User: The target is protein-glutamine glutaminase from Eubacteriales, possibly a single domain of it.

Target sequence: MDTIIGIGELGIIKNPGDRLITYALASCVAVTFYCQEPKVAGMIHVALPRKPDHIKDLRRPGYYAATGLPILMKALVSEYGCDLSRTRIHMIGGASSVRGRDVFNIGQRNTKQIKKILNSRGLGFNTDDLGGTLSRTVELELSKGEINICYHLMAV

Starting binder sequence: MKKYRKESFKELRKQLLEIKKFVREIEKSGEFSSEDKDQLFIMVQDFKQHFNHLYVNPDDDEEQKILEELREEFLDLMDEVEEKFED

In silico complex, binder last:
């Protein structure tokens, strides 16, 4: 009972034995939420920090941190009754280009925007798996709230 | 070469061509507005995510050659963008 969170997607699981899985977090950042009571987990796969005002591109709900992260947090609170101050939150990903220059610093920009959103709400979060030059696959398992990370070489 | 990888390589080439065209239009205009930076940022991220998610058979010489050509073209274009447009 695996729920795959693709680029720009978000999801919530509540059934025992379920997992949230996201692949290939290069410059993208996953934000995970684990609430033990009620037993619920959430994940978002953020691609970019925020949508510029002049762009009318409709992306998946989690594509931009500035819109998608609040949507996921509101759903966890309003629909599932989570207390975010008692929820374990992890940021994972945000890798940099392997060629030594990263003109846009997309990973850093994603990381910075997500931290801003979480800090503005007074929320604590883990940052042990941010940055570097490796792509990551993340699994969040509901029953114990365990996070497993696999690392892969990036091509660009 | 698998059919779905053929289509993915075509889409990657299309994305790269669109980035190149956009960069050339900026050069021609002589201005690199904040709106242009945002648009280029999105196009670059879309290419990077597509390229990095693509599984390619490591033992297929034709697929590996195409992959490396796309990679080098993209990285050279990013070097050019940095040189011309970075303040």
């Amino acid at each position: 009972m695996d729920t795959i969170i693709g680029i720009g997607e978000l999801g919530i699981i509540k059934n025992p034995g379920d997992r949230l899985i996201t692949y290939a977090l290069a410059s993208c950042v996953a934000v995970t939420f684990y609430c033990q009571e009620p037993k619920v987990a959430g994940m978002i796969h953020v691609a970019l920090p925020r949508k510029p005002d002049h762009i009318k591109d409709l992306r998946r709900p989690g594509y931009y941190a500035a819109t998608g992260l609040p949507i996921l947090m509101k759903a966890l609170v309003s629909e599932y009754g989570c207390d975010l101050s008692r929820t374990r939150i992890h940021m994972i990903g945000g890798a940099s280009s392997v060629r030594g220059r990263d003109v846009f610093n997309i990973g850093q920009r994603n990381t910075k925007q997500i931290k801003k959103i979480l800090n503005s709400r007074g929320l604590g979060f883990n940052t042990d798996d941010l940055g570097g030059t490796l792509s990551r696959t993340v699994e969040l398992e509901l029953s114990k709230g365990e996070i497993n990370i696999c690392y892969h070489l990036m091509a660009v | 070469m698998k059919k779905y990888r053929k289509e993915s390589f075509k889409e990657l080439r299309k994305q790269l061509l669109e980035i190149k065209k956009f960069v050339r239009e900026i050069e021609k205009s002589g201005e690199f507005s904040s709106e242009d930076k945002d648009q280029l940022f999105i196009m670059v991220q879309d290419f990077k995510q597509h390229f990095n998610h693509l599984y390619v058979n490591p033992d297929d010489d034709e697929e590996q050659k195409i992959l490396e050509e796309l990679r080098e073209e993209f990285l050279d274009l990013m070097d050019e963008v940095e040189e011309k447009f970075e303040d």

Every structure here is modelled, so each effect on binding is a prediction, not a measurement.

Is D38F/R71A/F85V predicted to bind less well than the starting design?

Expert: No, far better, and it becomes the parent. The binder's Asp38 lay against the target's Pro52 and His54; Phe38 nestles among Lys51, Pro52, Ile55 and Tyr64, whose nonpolar surfaces plausibly suit a ring better than a charge. Ala71 gives up a hydrogen bond to the target's Ala155 backbone, while Val85 newly meets its Phe104. No single substitution can take the credit.

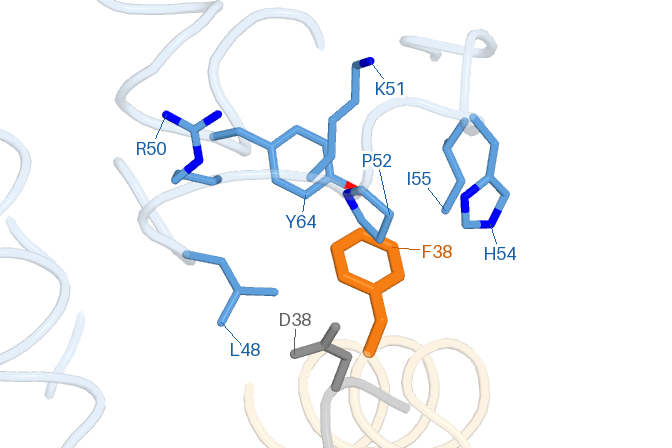
D38F near the target's Lys51, Pro52, Ile55 and Tyr64, with the old side chain gray, the new one orange and target residues blue. Only one of the repeated predictions is pictured each time, with dashes for its possible hydrogen bonds; some don't hold up in repeat predictions, and the text doesn't count them.

User: Does Q45M/D46V/F74Y improve predicted binding, or is it a liability?

Expert: It's a large liability, with no reliable bound arrangement. In the parent, Gln45 hydrogen-bonds to the target's Ser27 and Ala47 backbone, and Asp46 pairs with its Arg60 and Tyr63. Nonpolar replacements probably forfeit those bonds. Tyr74 also adds a hydroxyl where phenylalanine touched the target's Val156.

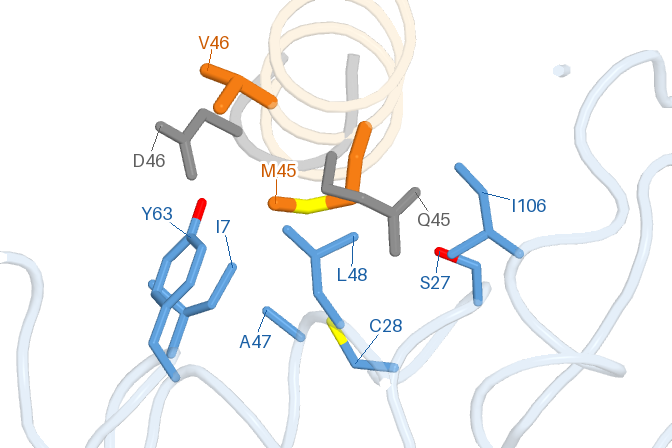
Q45M/D46V near the target's Ser27, Ala47, Leu48 and Tyr63.

User: Say whether F32M/F41Q/Y55K is expected to hurt or help binding.

Expert: It hurts badly in the prediction, leaving the binder's placement uncertain. The parent's Phe41 rests on the target's Leu48, Phe104 and Ile106, and its Tyr55 on Leu153, Met154 and Ala155. Glutamine and lysine likely cover these greasy patches poorly. The binder's Phe32 had no consistent contact.

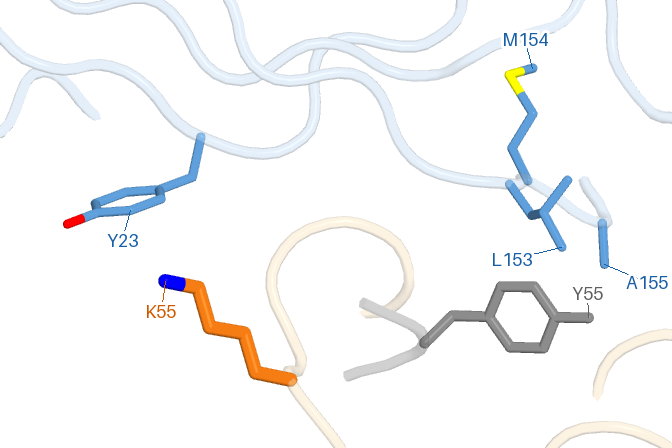
Y55K, laid onto the parent's pose, near the target's Leu153, Met154 and Ala155.

User: Would Y4I/V56I/D79E be a stronger or weaker candidate?

Expert: Stronger, the prediction suggests, so it is the new parent. Binder position 4 stays off the interface, Ile56 touches the target's His152 as valine did, and Glu79 loses the aspartate's salt bridge to the target's Arg101. The binder's Glu82 picks up the target's Val103, but the contacts don't really explain the gain.

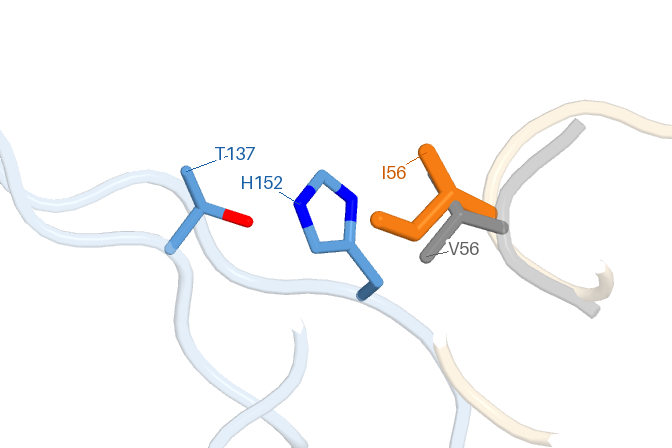
V56I beside the target's Thr137 and His152.

User: Give a verdict on D46I/H53Y/A71K: tighter, looser or the same?

Expert: Much looser, as modelled, with no dependable pose. Isoleucine cannot reproduce Asp46's bonds to the target's Arg60 and Tyr63, a likely cost. The candidate also enlarges binder residue 53, beside the target's Tyr23, and puts a positive charge at 71, near its Arg99; either could contribute.

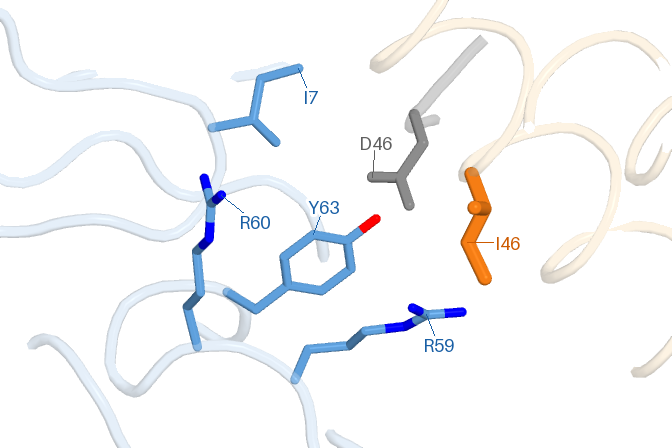
D46I near the target's Ile7, Arg60 and Tyr63.

User: Should F38I/N52D/I56V be considered a downgrade from the parent?

Expert: Yes, a large predicted downgrade, without a convincing complex. Branched isoleucine may not fill the space Phe38 occupies among the target's Leu48, Pro52, Ile55 and Tyr64. Asp52 adds charge where asparagine only grazed the target around Ala24 and Met154, and Val56 reverses an earlier substitution beside its His152.

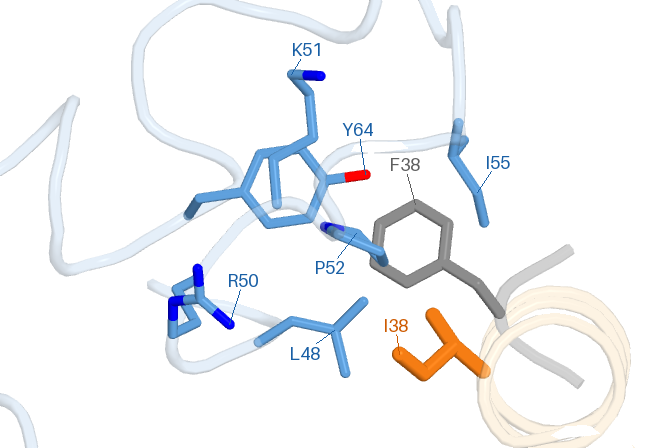
F38I among the target's Leu48, Pro52, Ile55 and Tyr64.

User: Is F38M/N52V/A71L expected to bind less well than the parent?

Expert: Yes, far less well, and no trustworthy pose emerges. The binder's Asn52 and Ala71 only brushed the target, whereas Phe38 was well embedded. Flexible methionine may be a poor stand-in for a flat ring, but both candidates replacing Phe38 also change Asn52, so either position could matter.

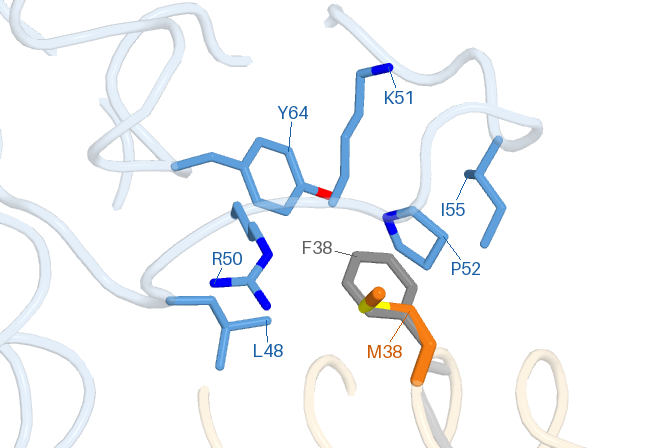
F38M, laid onto the parent's pose, among the target's Leu48, Pro52, Ile55 and Tyr64.

User: Does I42V/Q49N/H53V improve binding, or is it a liability?

Expert: Neither; it's predicted to be neutral, and the parent stays. Val42 retains the packing and backbone hydrogen bond with the target's Tyr63. Asn49 loses the target's His45 but keeps Ile7 and bonds to the backbone of Ala24 as well as Tyr23. Val53 touches the target's Ala24 instead of Tyr23. These exchanges seem to balance.

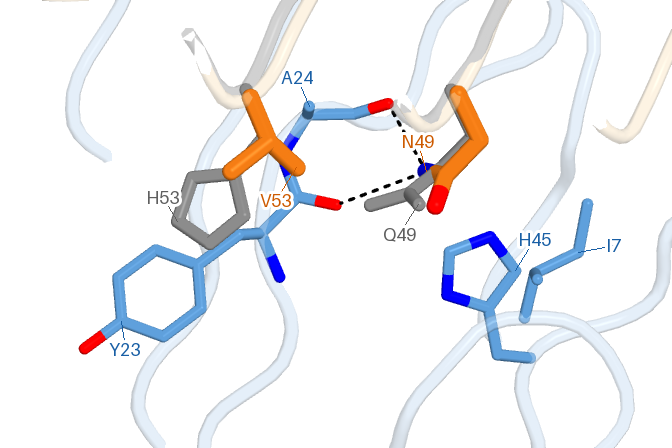
Q49N/H53V near the target's Ile7, Tyr23, Ala24 and His45.

User: Does I56F/V81A/V85L hurt or help?

Expert: It hurts predicted binding greatly. Phe56 still meets the target's His152 and Leu85 its Phe104, but Ala81 hardly reaches Phe104, which valine covered. The binder's Asp46 also loses its salt bridge to the target's Arg60. Thinner packing and that lost pair may contribute, though they only partly explain so large a drop.

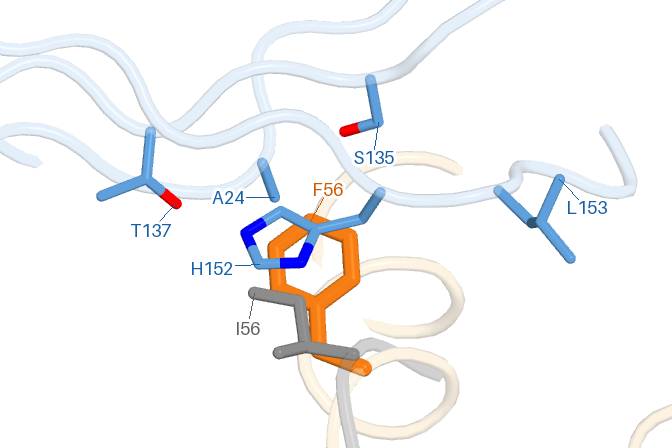
I56F near the target's Ala24, Thr137 and His152.

User: Would I42V/K48R/H53V make a stronger or weaker candidate?

Expert: Stronger, by prediction, and it becomes the parent. Arg48 keeps lysine's hold on the target's Val156, adds a hydrogen bond to Ser27 and lies against Val103. Val42 preserves the contacts with the target's Tyr63, while Val53 only skims its Tyr23 and Ala24, which the binder's Ile56 now reaches. Both valines appeared in the neutral candidate, so arginine's broad, hydrogen-bonding tip is the likely benefit, though keeping Gln49 may also count.

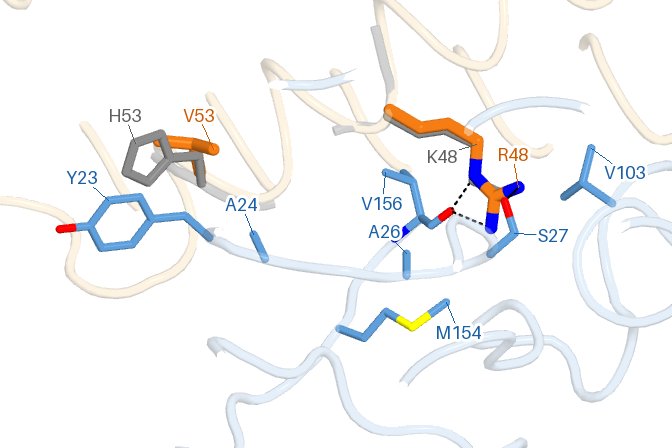
K48R/H53V near the target's Tyr23, Ala24, Ser27, Val103 and Val156.

User: What is the verdict on R5Y/L75F/E82D: tighter, looser or the same?

Expert: Looser, as computed. Asp82 keeps the salt bridge to the target's Arg101 but loses glutamate's packing and backbone hydrogen bond with Phe104, probably for lack of reach. Phe75 adds the target's Ala155 to its contacts with Arg99 and Val156, yet the binder's neighboring Asp76 loses Arg99. Binder position 5 remains off the interface.

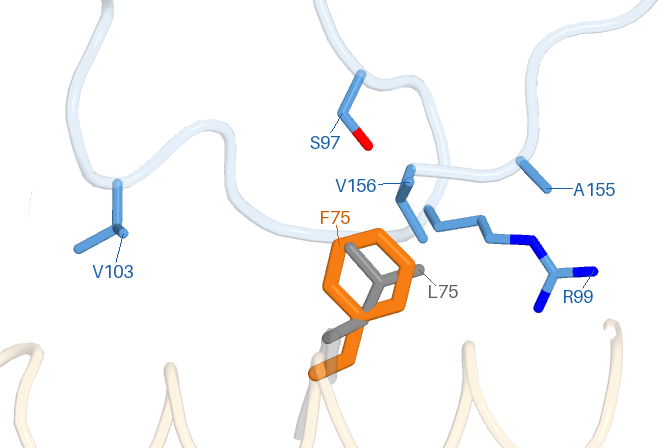
L75F near the target's Arg99, Ala155 and Val156.

User: Should we regard Q45Y/D46V/V53F as a downgrade?

Expert: Yes, a large one in the prediction. Tyr45 still bonds to the target's Ser27 and Ala47, and Phe53 sits more fully on its Tyr23 and Ala24. However, Val46 trades the bonds to the target's Arg60 and Tyr63 for nonpolar contact with Ile7 and Tyr63. The binder shifts, breaking hydrogen bonds from its Val42 and Arg48. Added bulk and the missing acid may both be responsible.

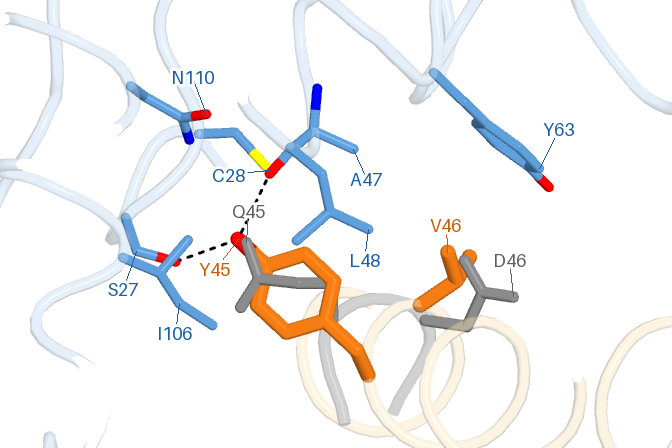
Q45Y/D46V near the target's Ser27, Ala47, Leu48 and Tyr63.

User: Is E35Q/Q49E/E79D predicted to bind less well than the parent?

Expert: Yes, less well. Glu49 still touches the target's Ile7 but loses the hydrogen bonds to His45 and the Tyr23 backbone, perhaps because it lacks the donor that glutamine and asparagine share. Gln35 leaves the target's His54 for Ile55. Asp79 pairs only with the target's Arg101, whereas Glu79 in the current parent spans Arg99 too.

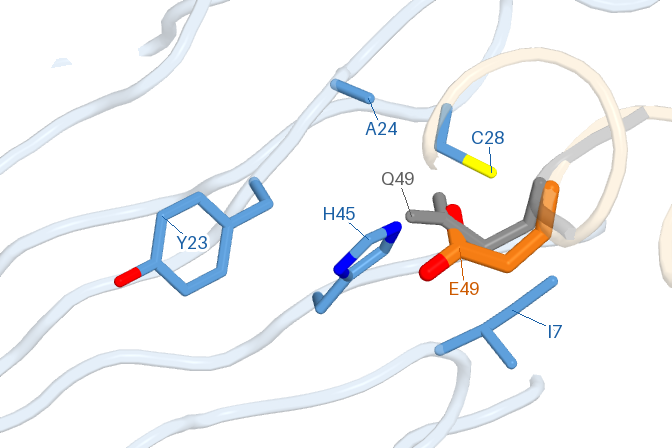
Q49E near the target's Ile7, Tyr23 and His45.

User: Is Q45N/R48A/L75I an improvement or a liability?

Expert: A large predicted liability. Asn45 keeps glutamine's hydrogen bonds but no longer lies against the target's Leu48 and Ile106. Ala48 loses arginine's bonds and scarcely meets the target's Val156. Ile75 stays on the target's Arg99 but leaves Val156, and the binder's Glu72 and Asp76 lose Arg99. The shorter side chains probably leave the interface underfilled.

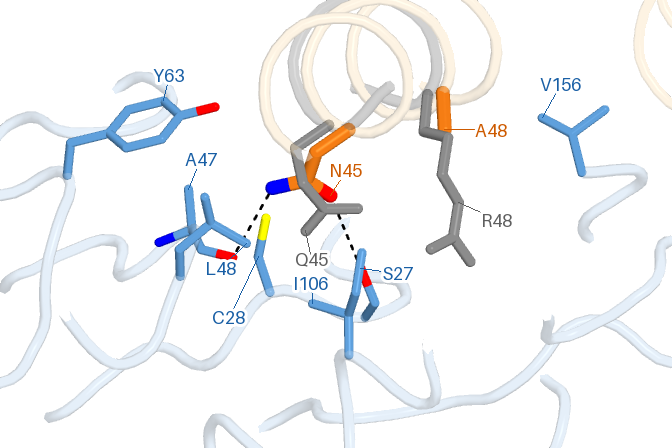
Q45N/R48A near the target's Ser27, Leu48, Ile106 and Val156.

User: Say whether F74V/E79P/E82D hurts or helps.

Expert: It hurts modelled binding, so the parent stays. Val74 nearly loses the target's Val156, which phenylalanine covered. Pro79 and Asp82 make no lasting contact, giving up the glutamates' links to the target's Arg99, Arg101 and Phe104. Proline may also distort the binder's third helix.

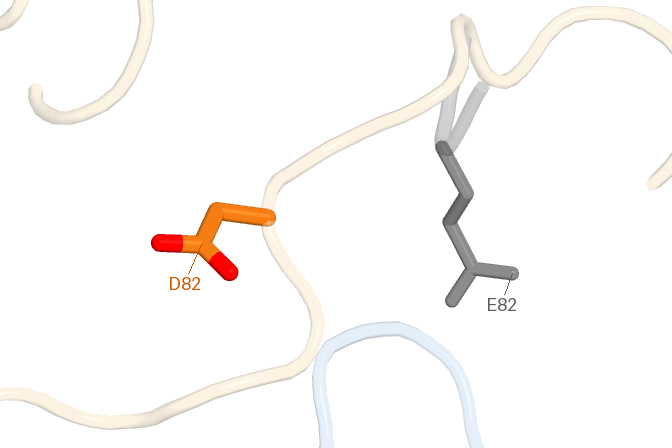
E82D, with the parent laid onto the new pose and no target residue close enough to draw.

User: Which design is best overall, and what does this target want?

Expert: The best carries D38F/R71A/F85V, Y4I/V56I/D79E and I42V/K48R/H53V. It is predicted to bind far better than the start, with a confidently modelled interface.

Final sequence: MKKIRKESFKELRKQLLEIKKFVREIEKSGEFSSEDKFQLFVMVQDFRQHFNVLYINPDDDEEQKILEELAEEFLDLMEEVEEKVED

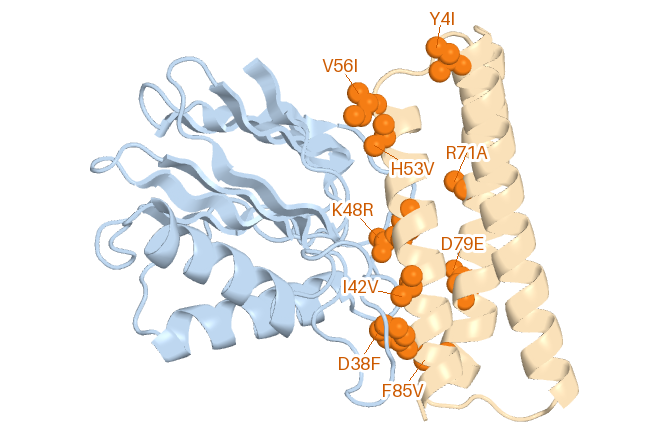
The final complex, with the target pale blue, the binder pale orange and side chains that differ from the start as orange spheres.

Since substitutions came in groups, preferences at single positions are inferences. On the binder's second helix, the predictions favor aromatic rings at 38, 41 and 55, facing the target's Pro52, Phe104 and Met154 patches respectively. Between them they favor Gln45, which combines hydrogen bonding with packing, Asp46 for the target's Arg60 and Tyr63, Arg48 for its Ser27 and Val156, and an amide at 49 for its Tyr23 backbone. Valine serves at 42 and 53, and isoleucine at 56.

On the third helix, they favor Phe74 and Leu75 against the target's Val156, valines at 81 and 85 against its Phe104, and acids facing its Arg99 and Arg101, with glutamate's reach at 79 and 82.

They disfavor nonpolar residues at 46, replacing the aromatic anchors, changing the size of Gln45, cutting 48 back to alanine, an acid at 49, and proline within the third helix.